Client: How does a binder grip a site that is part polar loop, part helical surface? On the bacterial Clp protease adapter ClpS, it must satisfy asparagines and backbone groups while covering hydrophobic side chains set among histidines and a glutamate.

The target is: MANDPREREDHEGDLATQKKRKVEKVRRYKVLLHNDNYTTMEFVVLVLVKFFHRTDTEATHIMLSVHHKGSGVAGVYTKDVAETKVTQVQSFARQHGMPLRLSAEPE

My starting nanobody is: EVQLVESGGGLVQPGRSLTLSCAASGFRISRFANGWYRQAPGKQRELVAAILGRVPFEADSVKGRFTISRDNAKNSIYLQMNSLRPEDTALYYCAALLSTSISSGYWGQGTQVTVSS

Predicted starting complex, target first:
Amino acid sequence: MANDPREREDHEGDLATQKKRKVEKVRRYKVLLHNDNYTTMEFVVLVLVKFFHRTDTEATHIMLSVHHKGSGVAGVYTKDVAETKVTQVQSFARQHGMPLRLSAEPE
Amino acid sequence: EVQLVESGGGLVQPGRSLTLSCAASGFRISRFANGWYRQAPGKQRELVAAILGRVPFEADSVKGRFTISRDNAKNSIYLQMNSLRPEDTALYYCAALLSTSISSGYWGQGTQVTVSS
């Protein structure tokens, strides 16, 4: 009676998956942050932690990519989620006086 | 007048330690992201360490050996460099950056660090 927990069947998960399995393949979109002359580095870190659930270290690395490369990847999501993130974060930035631009691009 | 002045560079033997200092004048460093960059001959300038808000960062190549710190009362930024290696030889620059763009920041003239037998 030594079943590996990693091999446990998910009977209810299988049924729910079959009922929801209408989508064969979902294209993923990366959400990019772009640099500018006014958005502060601290604000970008805040955004990455708050909206993209990055650790402080991860957010710092992504911010440095924005600084050095012109852009950085905040996260990768389905198209609808990525577009929602772009809208939410740009609205938040404007409320704080930051012109931060984001985009969603196919991975 | 806005200035960043690095000091503490020099010639040191491998395995030794060195502390770089950067004194800022004309502005408060606490209002900025603060960092150390280095450029070796024939290479692109690279980030070595930064403090953003309260979060320090050290590049993978120096992690565990270099530590960035700042003293807001002295308006100064420091880089403690331990276990130095010949590949750490470079011109080291202090920077104070506000925006995500390099063009909005202040930079020092650099201090040379040479690690050699």

Consultant: It has to combine hydrogen bonding with close packing. All structures and binding effects here are computed, not measured. Numbering runs sequentially along each chain, without an antibody scheme, and each variant builds on the current lead, initially your starting design.

Client: Assume S103D is introduced in CDR3. Is binding predicted to drop?

Consultant: No, it is predicted to stay level. Serine hydrogen-bonds to the target's Asn37, while aspartate only grazes it, so that bond seems dispensable. Level variants are not carried forward.

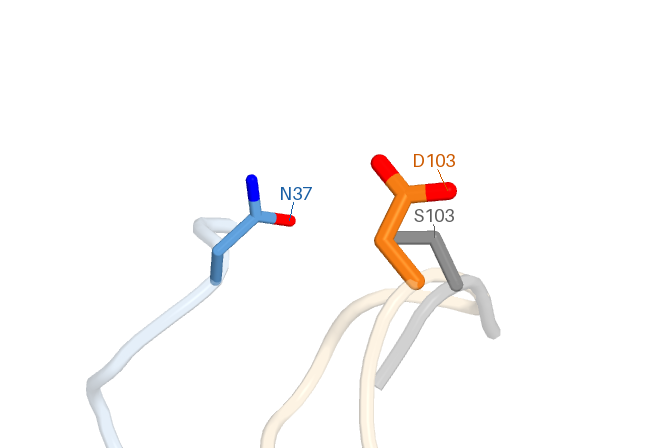
S103D beside target Asn37, with the old side chain gray, the new one orange and target residues blue. In every panel, a dashed line is a polar contact in that particular model; the discussion ignores those that don't recur across predictions.

Client: How does neighboring S104Y stack up against the current lead?

Consultant: Roughly level in predicted binding. Both side chains merely brush the target's Asn37, so the ring adds little interface.

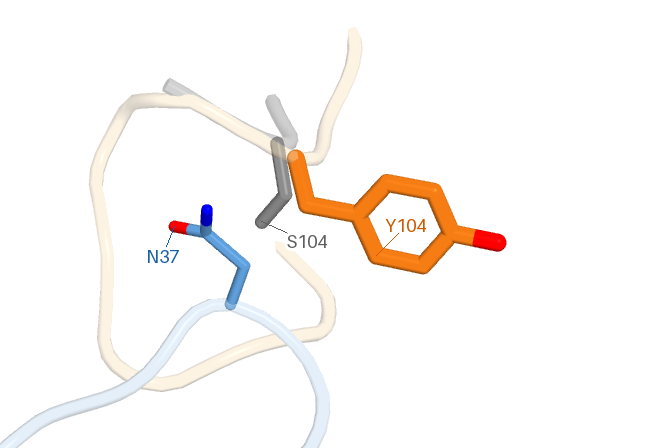
S104Y beside target Asn37.

Client: Does T100S, in CDR3, hurt binding?

Consultant: Yes, it is predicted to. Threonine packs against the target's Asn35 and Val66 and hydrogen-bonds to the Asp36 backbone, while its own backbone bonds to Thr39 and His67. Serine yields no reliable pose. It keeps the hydroxyl, so the missing methyl may fill space or steady the loop. Thr100 stays.

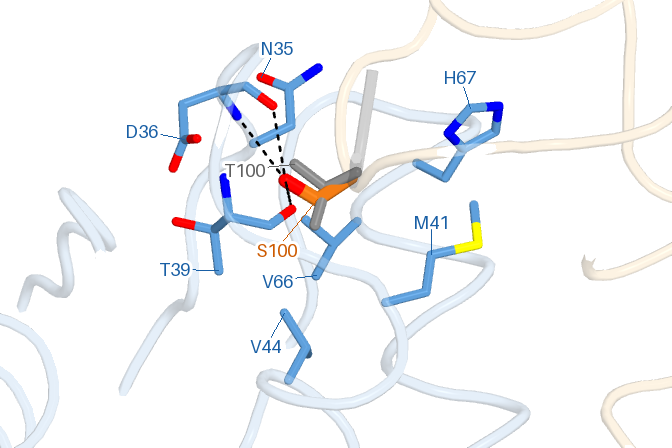
T100S among target residues including Asn35, Asp36, Thr39 and Val66.

Client: Say we put G53H into CDR2. Gain, loss or no real change?

Consultant: No real change is predicted. Glycine hardly reaches the target's Glu42, whereas histidine packs against it and forms a hydrogen bond. That may only repay the cost of stripping water from both groups.

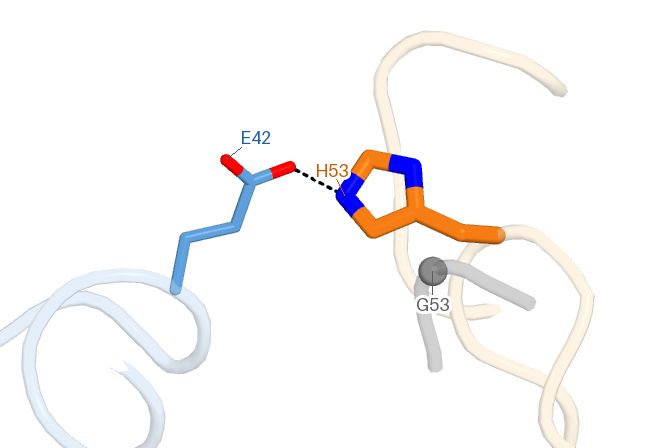
G53H near target Glu42, with the old binder laid onto the new pose.

Client: Judge L98Y, in CDR3: does binding drop?

Consultant: No, modelled binding holds steady. Leucine rests on the target's Thr40 and shares a backbone hydrogen bond with Met41, while tyrosine only skims both. The contacts don't explain this tolerance.

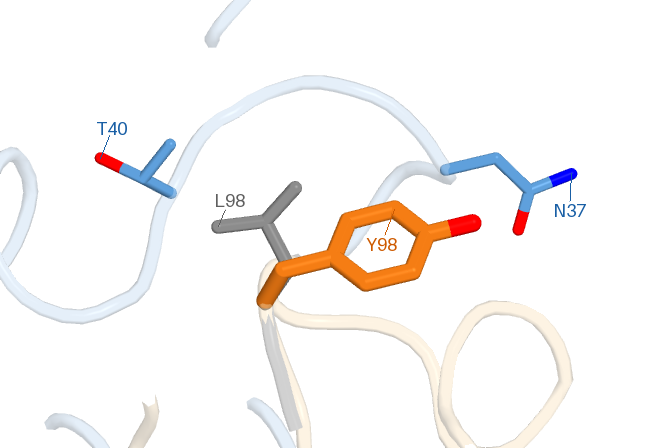
L98Y with target Asn37 and Thr40.

Client: Assume S103Y is introduced. Should binding fall?

Consultant: No, it is expected to stay level. Like aspartate, tyrosine gives up the hydrogen bond to the target's Asn37 and makes only glancing contact.

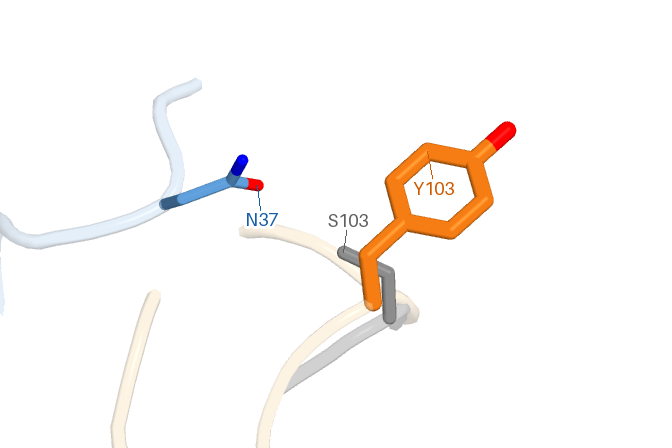
S103Y beside target Asn37.

Client: How does F57H, in CDR2, compare with the current lead?

Consultant: About even in predicted binding. Either ring packs against the target's His61 and Leu64, and histidine adds a hydrogen bond to His61. Losses elsewhere may offset that: binder Ser101 drops its backbone bond to target Asp36, and binder Ile102 leaves target His67.

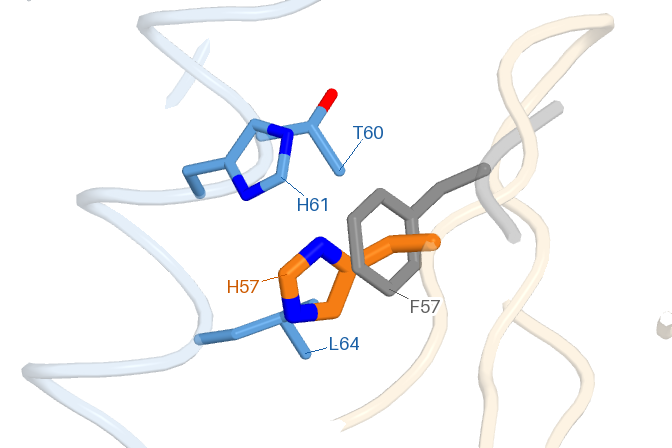
F57H with target Thr60, His61 and Leu64.

Client: Does S101L, in CDR3, hurt binding?

Consultant: Yes, predicted binding suffers. Serine packs against and hydrogen-bonds to the target's Asn37, and pairs backbones with Asp36. With leucine, no dependable pose emerges. This polar niche probably suits a small polar residue, and Ser101 stays.

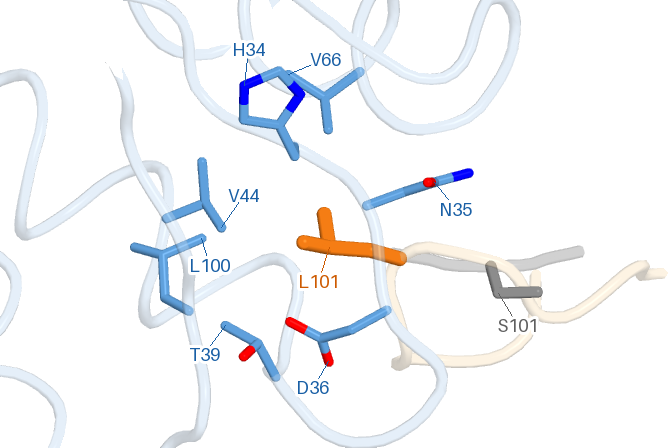
S101L among target residues including His34, Asn35, Asp36 and Thr39.

Client: Say we engineer I102P into CDR3. Gain, loss or neither?

Consultant: A predicted gain, making this the current lead. Proline lies against the target's His67 as isoleucine does, while binder Thr100 and Ser101 add packing against target Thr39 and Asp36, respectively. Proline restricts the backbone, which may hold the loop in its binding shape.

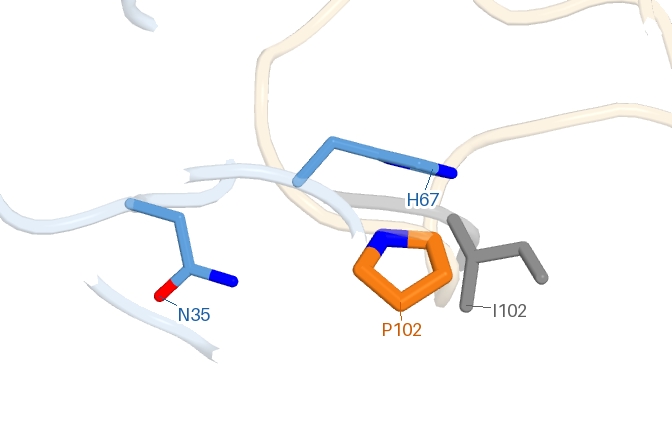
I102P with target Asn35 and His67.

Client: Judge S99R, in the same loop: does binding drop?

Consultant: No, it is predicted to climb, and Arg99 joins Pro102 in the current lead. Arginine keeps serine's packing against the target's Asn37 and Tyr38, reaches Thr40 and hydrogen-bonds to the Tyr38 backbone. A long side chain tipped with hydrogen-bond donors plausibly suits this loop's carbonyls.

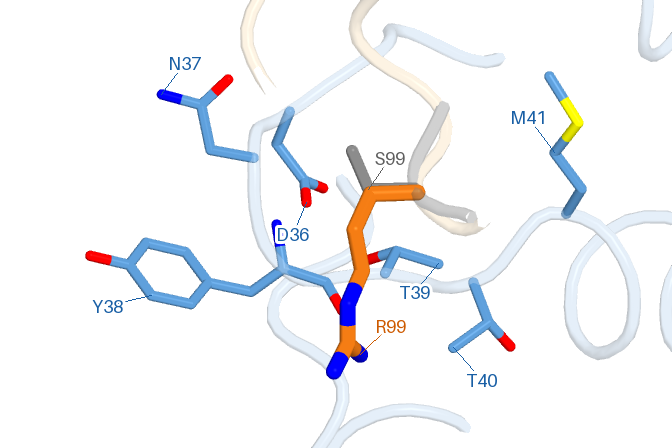
S99R along target residues Asp36 through Met41.

Client: Assume S103D is introduced on this new background. Is binding predicted to drop?

Consultant: No, the prediction stays level, so serine remains. Aspartate again forfeits the hydrogen bond to the target's Asn37. Binder Leu52 picks up target Met63, with no net benefit.

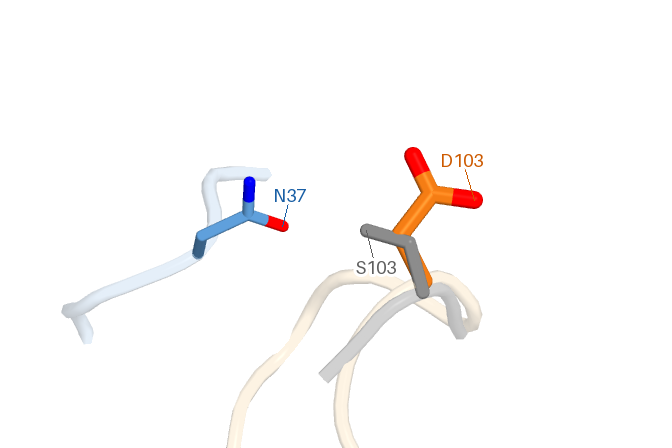
S103D beside target Asn37.

Client: How does R99G stack up against the current lead?

Consultant: Far behind in predicted binding. Arginine's packing and hydrogen bond give way to faint contacts along the target loop, and binder Leu98 loses its backbone bond to target Met41. New contacts elsewhere, including binder Ala33 against Met41, don't compensate. Glycine's flexibility may add to the cost.

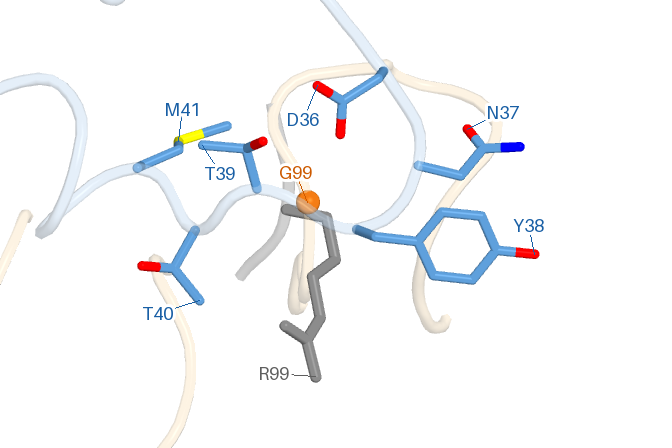
R99G along target residues Asp36 through Met41.

Client: Does R31G, in CDR1, hurt binding?

Consultant: No, computed binding is essentially unchanged. Neither residue makes lasting contact with the target, and the current lead stands.

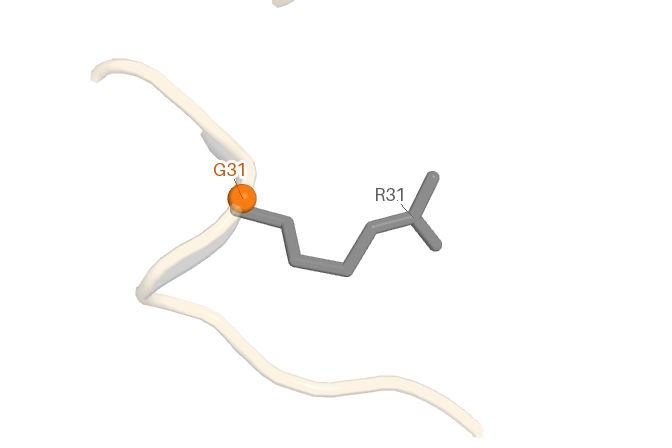
R31G, with no target residue close enough to be drawn.

Client: Say we build L97D into CDR3. Gain, loss or no real change?

Consultant: A predicted gain, and Asp97 is carried forward. Leucine packs against the target's Met41 and His67. Aspartate gives that up and sits near target Glu42, a like charge, so its own contacts don't explain the result.

Elsewhere, the binder's framework residues Tyr37 and Leu47 gain packing against target His67, and binder Leu52 against target Met63. Binder Ala50 and Phe57 lose target Leu64 and His61, respectively, and binder Thr100 loses its backbone bond to His67. The interface may settle into a better overall fit.

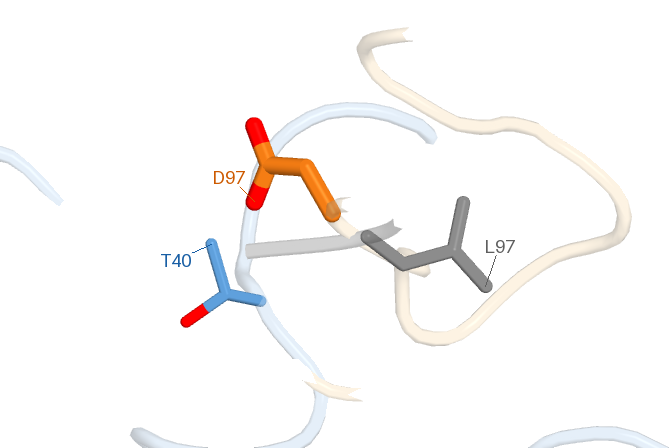
L97D near target Thr40, with the old binder laid onto the new pose.

Client: Judge R99E: does binding drop?

Consultant: Yes, predicted binding drops steeply. In the current lead, arginine spans the target's Asn37 through Thr40 and bonds to the Tyr38 backbone. Glutamate gives no trustworthy pose. Its carboxylate cannot donate that bond and may be repelled by target Asp36.

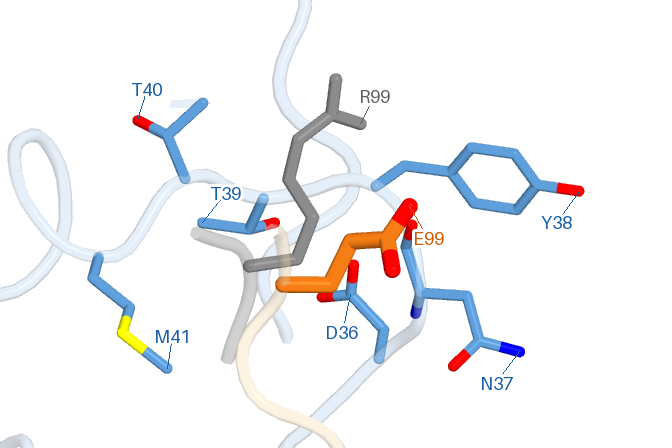
R99E along target residues Asp36 through Met41.

Client: Assume R99S restores the original residue. Is binding expected to fall?

Consultant: Yes, a large fall is predicted. Serine packs against the target's Asn37 and hydrogen-bonds to Asp36 and His67, but no longer covers Tyr38 through Thr40. Binder Phe32 gains helix contacts, while the losses include binder Leu98's backbone bond to target Met41. The drop looks larger than the earlier gain, so this background may depend more on arginine.

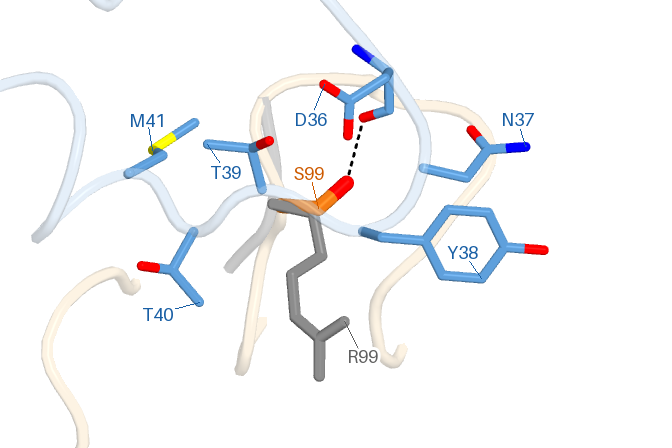
R99S along target residues Asp36 through Met41.

Client: How does T100I compare with the current lead?

Consultant: Its modelled binding is far behind. Isoleucine touches more of the target, adding packing against Asp36, Met41 and Val66, but loses Met63 and threonine's hydrogen bond to the Asp36 backbone. Taken with T100S, this suggests that the position needs both hydroxyl and methyl.

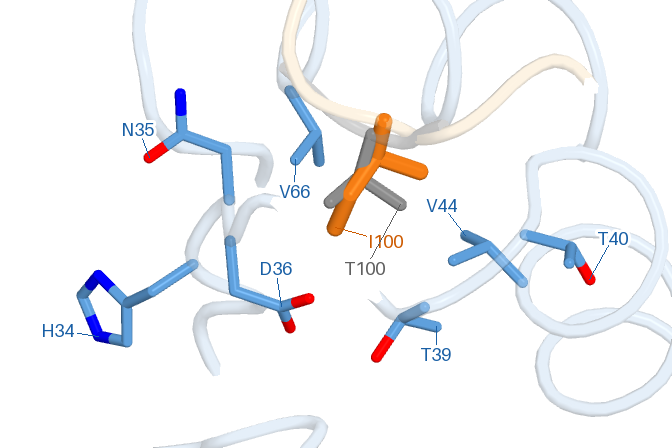
T100I among target residues including Asn35, Asp36, Thr39, Val44 and Val66.

Client: Does S103G hurt binding?

Consultant: Yes, it is predicted to. Serine now rests against the target's Asn37, while glycine makes no stable contact. Despite new hydrogen bonds elsewhere, binder Ser101 loses its bond to Asn37, and binder Tyr37 and Leu47 stop packing against target His67. Since earlier backgrounds tolerate aspartate and tyrosine, the trouble may be a looser backbone.

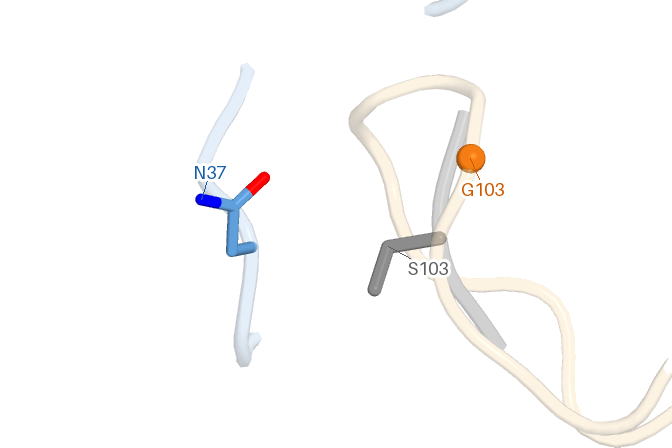
S103G beside target Asn37.

Client: Say we introduce R99Q. Gain, loss or no real change?

Consultant: A large predicted loss. Glutamine still packs against the target's Asn37 and Tyr38, but misses Thr39, Thr40 and the Tyr38 backbone bond. Binder Ser103 also slips off Asn37. Polarity alone apparently cannot replace arginine's reach and charge.

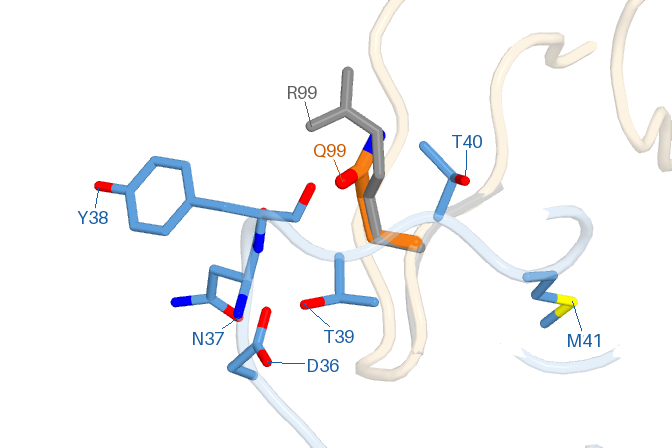
R99Q along target residues Asp36 through Met41.

Client: Which design comes out best?

Consultant: The one carrying L97D, S99R and I102P, which has a confidently modelled interface and is predicted to bind far better than the start.

Its sequence is: EVQLVESGGGLVQPGRSLTLSCAASGFRISRFANGWYRQAPGKQRELVAAILGRVPFEADSVKGRFTISRDNAKNSIYLQMNSLRPEDTALYYCAADLRTSPSSGYWGQGTQVTVSS

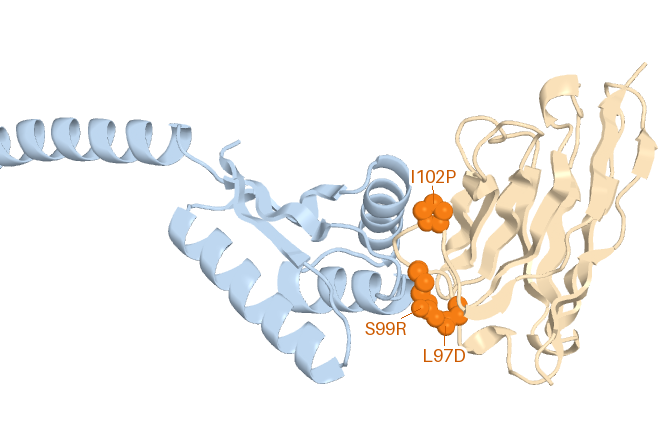
The final complex, with the target pale blue, the binder pale orange and the side chains that differ from the start as orange spheres.

Client: So what does this target want from a binder?

Consultant: The predictions favor a CDR3 fitted closely along the target's Asn35 to Met41 stretch, with hydrogen bonds to its backbone. On the binder, that means long, positive Arg99, Thr100 with both hydroxyl and methyl, small polar Ser101, and rigid Pro102 against target His67. Around them, binder Tyr37, Leu47, Leu52 and Phe57 cover the helical surface with aromatic and aliphatic side chains. Aspartate is favored over leucine at binder position 97, though the reason is uncertain.

The predictions argue against shortening Arg99 or reversing its charge, putting purely hydrophobic residues at 100 or 101, and placing glycine at 103. Extra contacts alone are a poor guide, since G53H adds them with no predicted benefit and T100I with a large predicted loss.